User: The binder covers a largely hydrophobic surface of a grass beta-amylase, formed by a helix, neighboring strands and loops.

The target sequence is: MVESAAAAGQSSSARKSGVPVFVMMPLDTVKTCCGSGLNHRKTMARDLAALKSSGVEGIMVGVWWGVVEGEEPGLYNFEGYMKLVEMARDARLKVQAVMSFHQCGGNVGDTVNIPLPRWVVEEMDKDQDLAYTDQCGRRSYEYVSLGCDDMPVLDGRTPIRCYTDFMRAFRDHFAAFLGDTLIFILC

The 63-residue, three-helix minibinder starts as: SKMEEMFQEEQKLVEEAMKLGKDPFEIYVEVLKAMSPEFFSKNPEQFMKMLIEELKKIIKKYQ

Computed backbone of the complex, before any changes:
């Protein structure tokens, strides 16, 4: 579920509690097809300045595996995320980057669907045990089953290796921003 | 919401690791290795709860 950036983060109760307020950006803030740019780029600087003036600490943005490593294994495209981080820095806003290994979307009310990387989905179609299986035996393509992590079936890598490679690629790419503008967490 | 609360708790832990001079990404790698494979068979919410608890344990080792 995505909450409007204008609505939730300015509440006086959040400031009173001493908790930093991070406003969740729309799921499609970075172009979901390839990660190369920003939707609404022309208004982004204005919108970030308005958020800063409202007193929020920063923005929260999902960093989706399917957007970043979506085309080829080992090929990471952070261009859109970098543009967003640079604009947030210029607005003196922090960025909470929530790295996610899940498919996004398919819930009621969602307007965005961000699948897992194409090459991962192709392997899940070939090997149904890679898809997560809930306690009722239903398969979910929202994420890879990590119970089989000893198998290098994702183009020569295990799922955990893919996740650690993704995290390291993020760290290396955003090294200049970490600890100041940018903090990353997992989901 | 629960997810927002967990995000804020996780960020606080990452900031603690950074104040201790630790690389948060290497801390996360240590966490994932300690959780695997038992934790990775859990649903996403349970995964994040376990991630946070393991992160706390590992950060305490460096305090």

How should I read the results?

Expert: All structures and binding effects here are computed predictions, not laboratory measurements. Each round is compared with the parent sequence, the best design up to that point. Edits always refer to the binder.

User: In the first round, what's the verdict on F7T+M18T+P44V? Binder Phe7, in the first helix, lies against target Met60, Val98, Ile185 and Cys187. Binder Met18 meets target Gly179, and binder Pro44 meets target His102.

Expert: Unfavorable: much weaker predicted binding, with no reliable placement on the target. Threonine probably fills too little of Phe7's hydrophobic site, though the other edits may contribute.

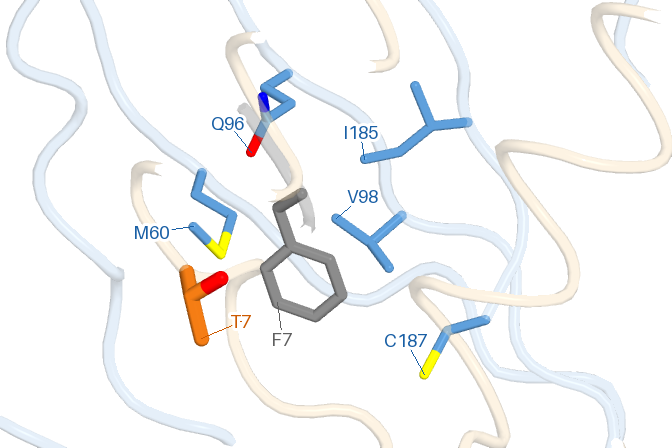
F7T, overlaid on the parent's pose, near target Met60, Val98, Ile185 and Cys187, with the old side chain gray, the new one orange and target residues blue. Dashes in these pictures mark polar contacts in a single prediction; the discussion ignores those that don't recur across predictions.

User: Would F7W+P44W, enlarging two of those same residues, be a gain or a loss?

Expert: A predicted loss. Binder Trp7 reaches target Met24 but gives up Cys187, while binder Trp44 only grazes the target. Greasy bulk alone seems insufficient, so shape may matter.

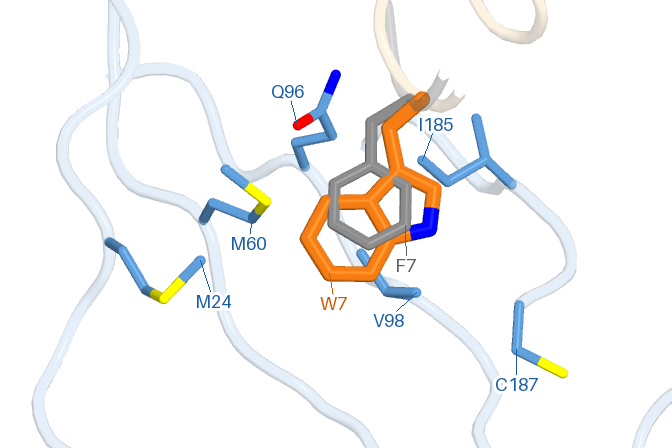
F7W beside target Met24, Met60, Val98, Ile185 and Cys187.

User: Binder Val29, in the second helix, rests on target Thr164. Claim: F7S+V29S+P44M binds about as well as the parent sequence. True or false?

Expert: False; it is predicted to bind far worse, and its position is uncertain. The serines plausibly strip nonpolar surface from two helices at once.

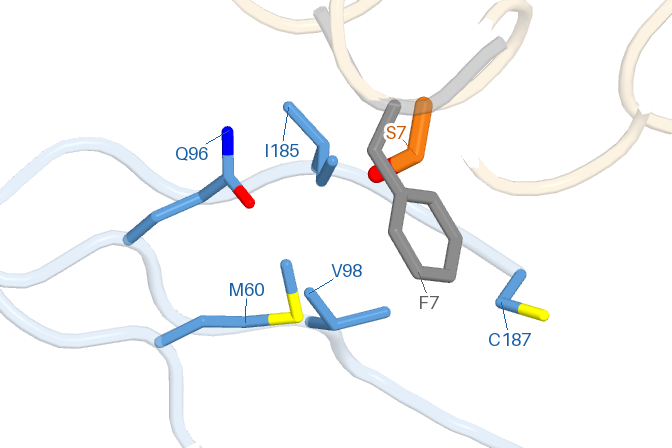
F7S, overlaid on the parent's pose, near target Met60, Val98 and Ile185.

User: Binder Leu32 contacts target Met167, and the binder's loop residue Lys42 skims target Tyr132 and Tyr143. Does L32N+K42W retain, exceed or fall short of the parent's binding?

Expert: It falls far short in the prediction, with no dependable docking. Polar asparagine may be a poor partner for methionine, but its effect can't be separated from the tryptophan's.

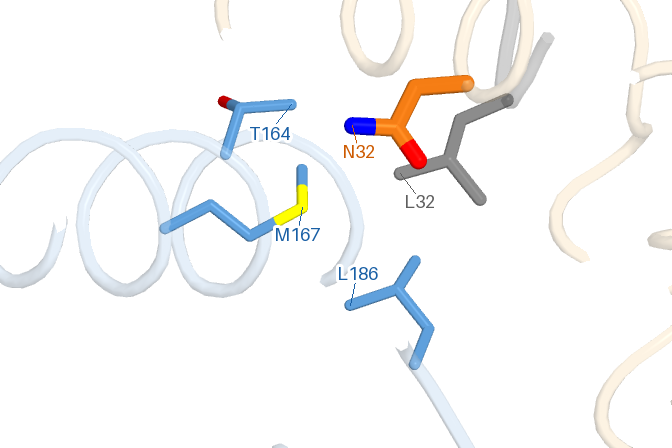
L32N, overlaid on the parent's pose, near target Thr164, Met167 and Leu186.

User: Is E26G+L32F+S36A likely to strengthen binding? Along the binder's second helix, Glu26 forms salt bridges with target Arg168 and Arg171, Leu32 meets target Met167, and Ser36 brushes target Ile160.

Expert: No, predicted binding weakens greatly, and no trustworthy complex emerges. Glycine removes a charge and tends to destabilize helices, while phenylalanine may crowd the interface.

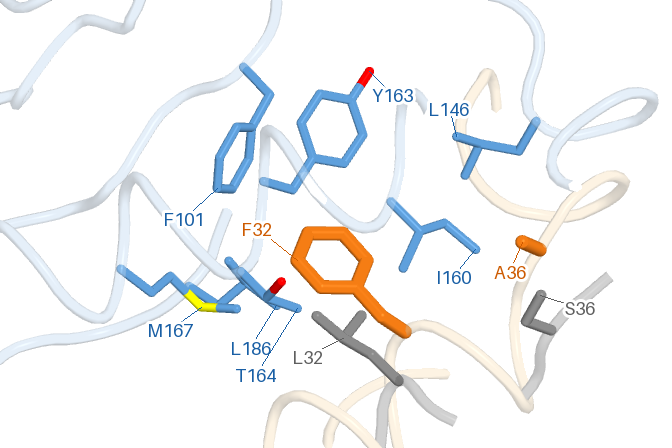
L32F and S36A with target Leu146, Ile160, Tyr163 and Met167.

User: What's the verdict on S36H alone, at that light contact with target Ile160?

Expert: Indifferent: no real change in predicted binding. Binder His36 finds no lasting partner, which suggests that Ser36 contributes little in this design.

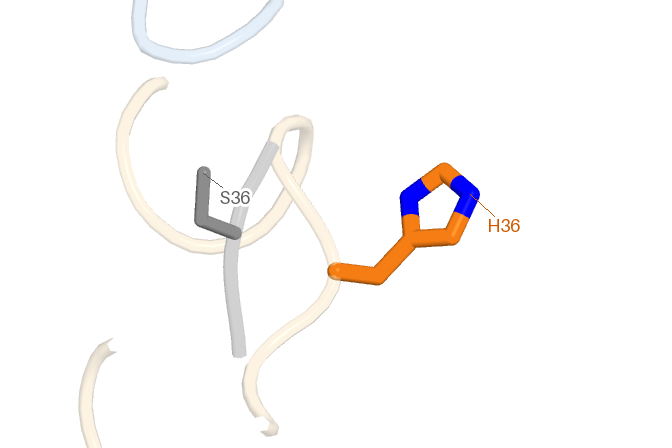
S36H, with the old binder overlaid on the new pose and no target residue close enough to draw.

User: Binder Tyr28 lies against target Met167, Phe184, Ile185 and Leu186, and binder Phe40 against target Leu146. Is Y28D+F40W a gain or a loss?

Expert: A large predicted loss, without a credible binding arrangement. Burying aspartate's charge among hydrophobic residues is probably costly, although the larger loop residue could also interfere.

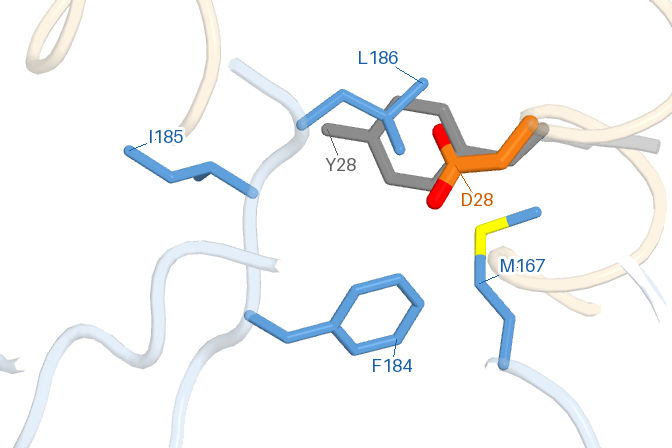
Y28D with target Met167, Phe184, Ile185 and Leu186.

User: F7L+Y28K+K42F replaces the binder's rings near target Met60 and Phe184, plus the lysine skimming target Tyr132. True or false: it binds about as well as the parent sequence?

Expert: False; predicted binding is far worse, and the placement is unresolved. Both charges tried at binder position 28 accompany large losses, consistent with a nonpolar site, though neither is tested alone.

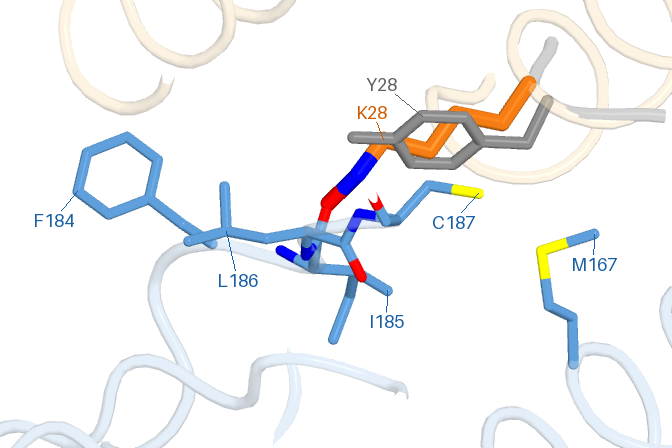
Y28K with target Met167, Phe184, Leu186 and Cys187.

User: Binder Asp23, in the loop before the second helix, forms a salt bridge with target Arg171. Does D23G retain, exceed or fall short of the parent's binding?

Expert: It falls far short in the prediction, leaving no convincing pose. This lone edit shows that the position matters. The likely causes are the lost charge pair, a floppier loop, or both.

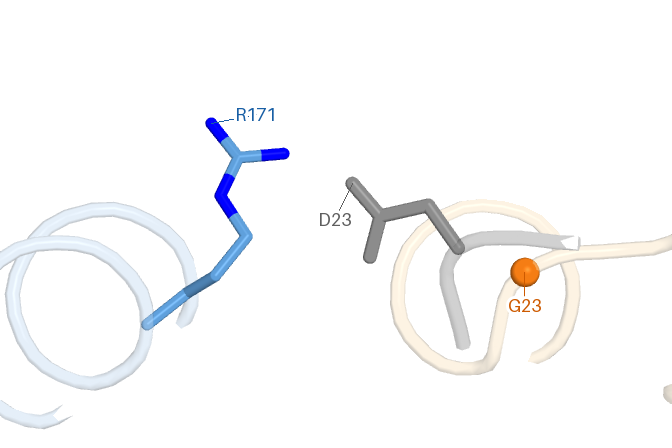
D23G beside target Arg171.

User: Is E4D+F25D+F40Q likely to strengthen binding? Binder Glu4 has no regular partner, and binder Phe40 meets target Leu146. Binder Phe25 nestles among target Met167, Phe170, Arg171, Leu178 and Phe184.

Expert: No, it is predicted to weaken binding sharply, with no secure fit. F25D is my main suspect, since it puts a charge in a mostly hydrophobic pocket, but it isn't isolated.

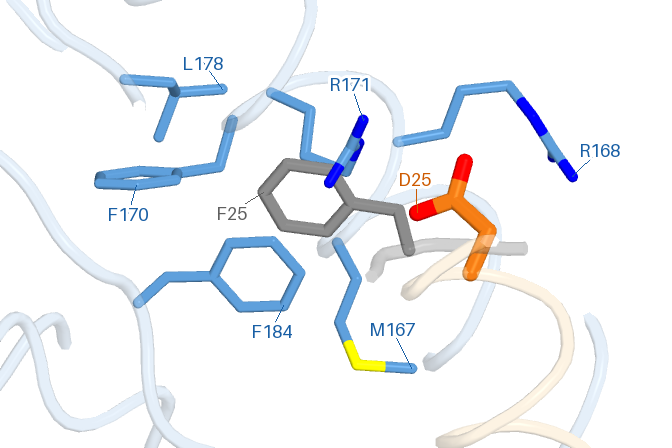
F25D among target Met167, Phe170, Arg171, Leu178 and Phe184.

User: The binder's loop residue Asn43 only grazes target Tyr132. What's the verdict on N43I?

Expert: Indifferent: predicted binding stays about level. Binder Ile43 makes no consistent contact, so its added hydrophobic surface apparently goes unused.

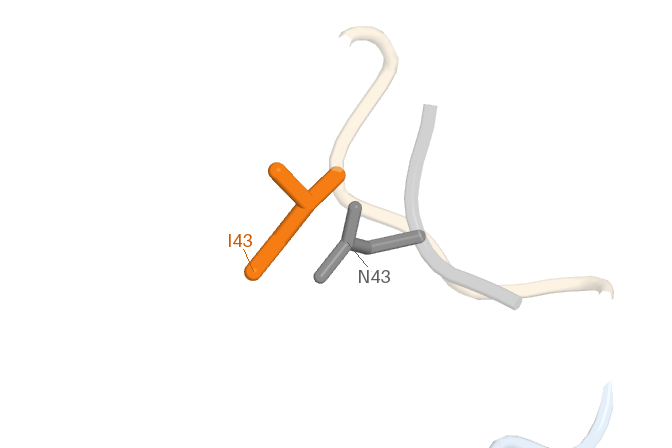
N43I, with the old binder overlaid on the new pose and no target residue near enough to show.

User: Would F40P, replacing the binder's loop ring on target Leu146, be a gain or a loss?

Expert: A predicted gain, so this becomes the parent sequence. Binder Pro40 merely brushes target Tyr143. Elsewhere, binder Tyr28 gains a hydrogen bond to target Phe184's backbone, and binder Val29 and Leu32 reach target Arg168 and Ile160, respectively. Some contacts disappear, including binder Gln11's hydrogen bond to target Gln96. Proline may restrain the loop and reseat the second helix.

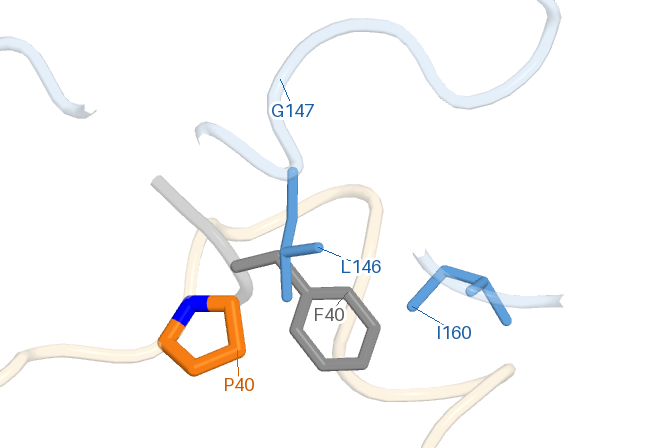
F40P near target Leu146, Gly147 and Ile160.

User: F25L+Y28F+P40F changes the binder's ring in the target Phe170 pocket, its tyrosine bonded to target Phe184, and that new proline. True or false: binding stays about equal?

Expert: True, as predicted, so the parent sequence stays. The binder shifts, and its Glu26 loses both salt bridges. Binder Leu25 keeps target Met167 but leaves Phe170, binder Phe28 keeps the hydrophobic contacts without the hydrogen bond, and binder Phe40 returns to target Leu146. New first-helix contacts with target Gln96 and Ile183 may compensate.

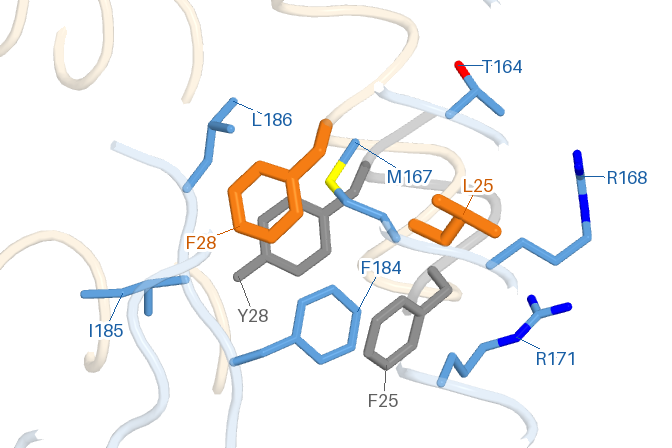
F25L and Y28F with target Met167, Arg171, Phe184 and Leu186.

User: In the parent sequence, Glu26 pairs with target Arg168 and Arg171, and Ser36 now rests on target Ile160. Does E26D+S36N retain, exceed or fall short of its binding?

Expert: It falls short in the prediction. Binder Asp26 hardly reaches target Arg171, binder Asn36 has no stable partner, and binder Tyr28 loses its backbone hydrogen bond. Aspartate keeps the charge but seems too short, and both replacements are poorer helix formers than glutamate or alanine.

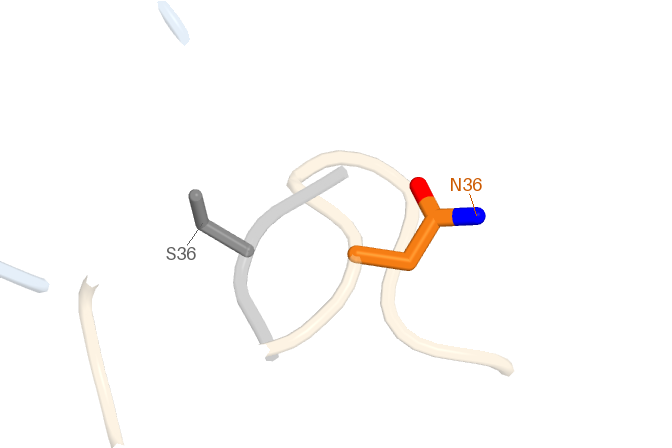
S36N, with the old binder overlaid on the new pose and no target residue within drawing range.

User: Is M18K+S36A likely to strengthen binding? Binder Met18 now has no persistent contact, while binder Ser36 touches target Ile160.

Expert: Yes, the prediction improves, and both edits carry forward. Binder Ala36 meets target Leu146 and Ile160, while binder Lys18 stays clear. Binder Glu4 gains target Phe22 and a hydrogen bond to Gln96, though a few contacts elsewhere lapse. Small, helix-friendly alanine plausibly suits this nonpolar spot, but it also appeared in an earlier losing combination, and lysine may share the credit.

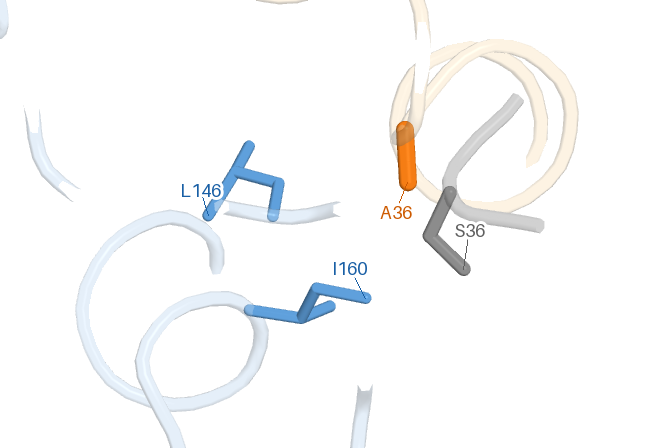
S36A beside target Leu146 and Ile160.

User: What's the verdict on E10Q+F39Y+I59L? Binder Glu10 touches target Ile185 and hydrogen-bonds to Leu186's backbone. The binder's loop residue Phe39 contacts target Leu146 and Leu186, and its Ile59 has no steady partner.

Expert: Favorable: stronger predicted binding, so all three are kept. Binder Gln10 preserves the backbone bond without a charge. Binder Tyr39 contacts target Leu146 and Cys187 and hydrogen-bonds to Cys187's backbone, presumably through its added hydroxyl. Binder Leu59 stays off the interface. The new bond may help, but no edit is isolated.

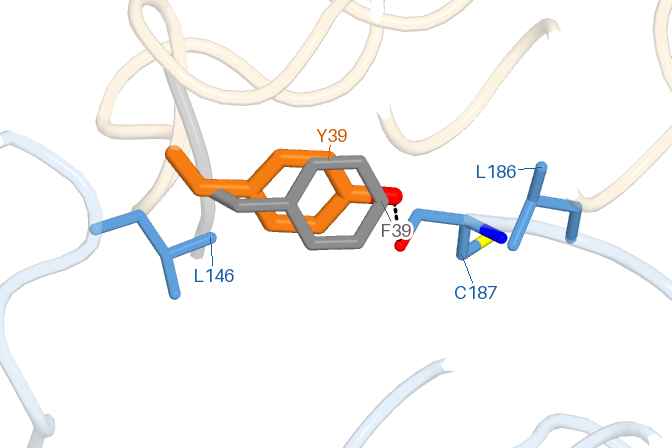
F39Y with target Leu146, Leu186 and Cys187.

User: Which design comes out best overall?

Expert: The one carrying E10Q+M18K+S36A+F39Y+F40P+I59L. Its predicted binding is far better than the starting design's, and its interface is modelled with confidence.

Its sequence is: SKMEEMFQEQQKLVEEAKKLGKDPFEIYVEVLKAMAPEYPSKNPEQFMKMLIEELKKILKKYQ

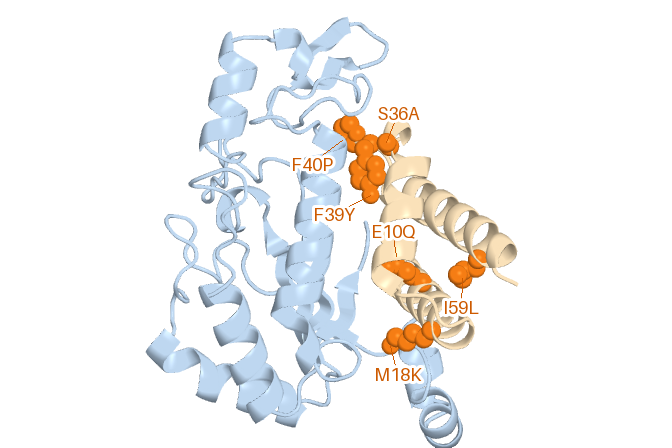
The whole final complex, with the target pale blue, the binder pale orange and side chains that differ from the start as orange spheres.

User: What does this target want from a binder?

Expert: The predictions favor hydrophobic side chains at binder positions 7, 25 and 28, covering the target around Met60, Met167 and Phe184 through Cys187. Phe7, Phe25 and Tyr28 serve there, although Leu25 and Phe28 are tolerated in one combination. Binder Val29 and Leu32 add nonpolar contact along the target's helix.

Facing target Arg168 and Arg171, the predictions favor binder Asp23 and the longer acid Glu26. Around target Tyr143, Leu146 and Ile160, they favor binder Ala36, Tyr39 and Pro40. Binder Gln10, Tyr28 and Tyr39 also hydrogen-bond to the target's backbone.

They disfavor glycine at binder position 23. With less certainty, because those edits come in groups, they also disfavor charges at 25 or 28, replacing Phe7, shortening Glu26, and small polar residues at 29 or 32.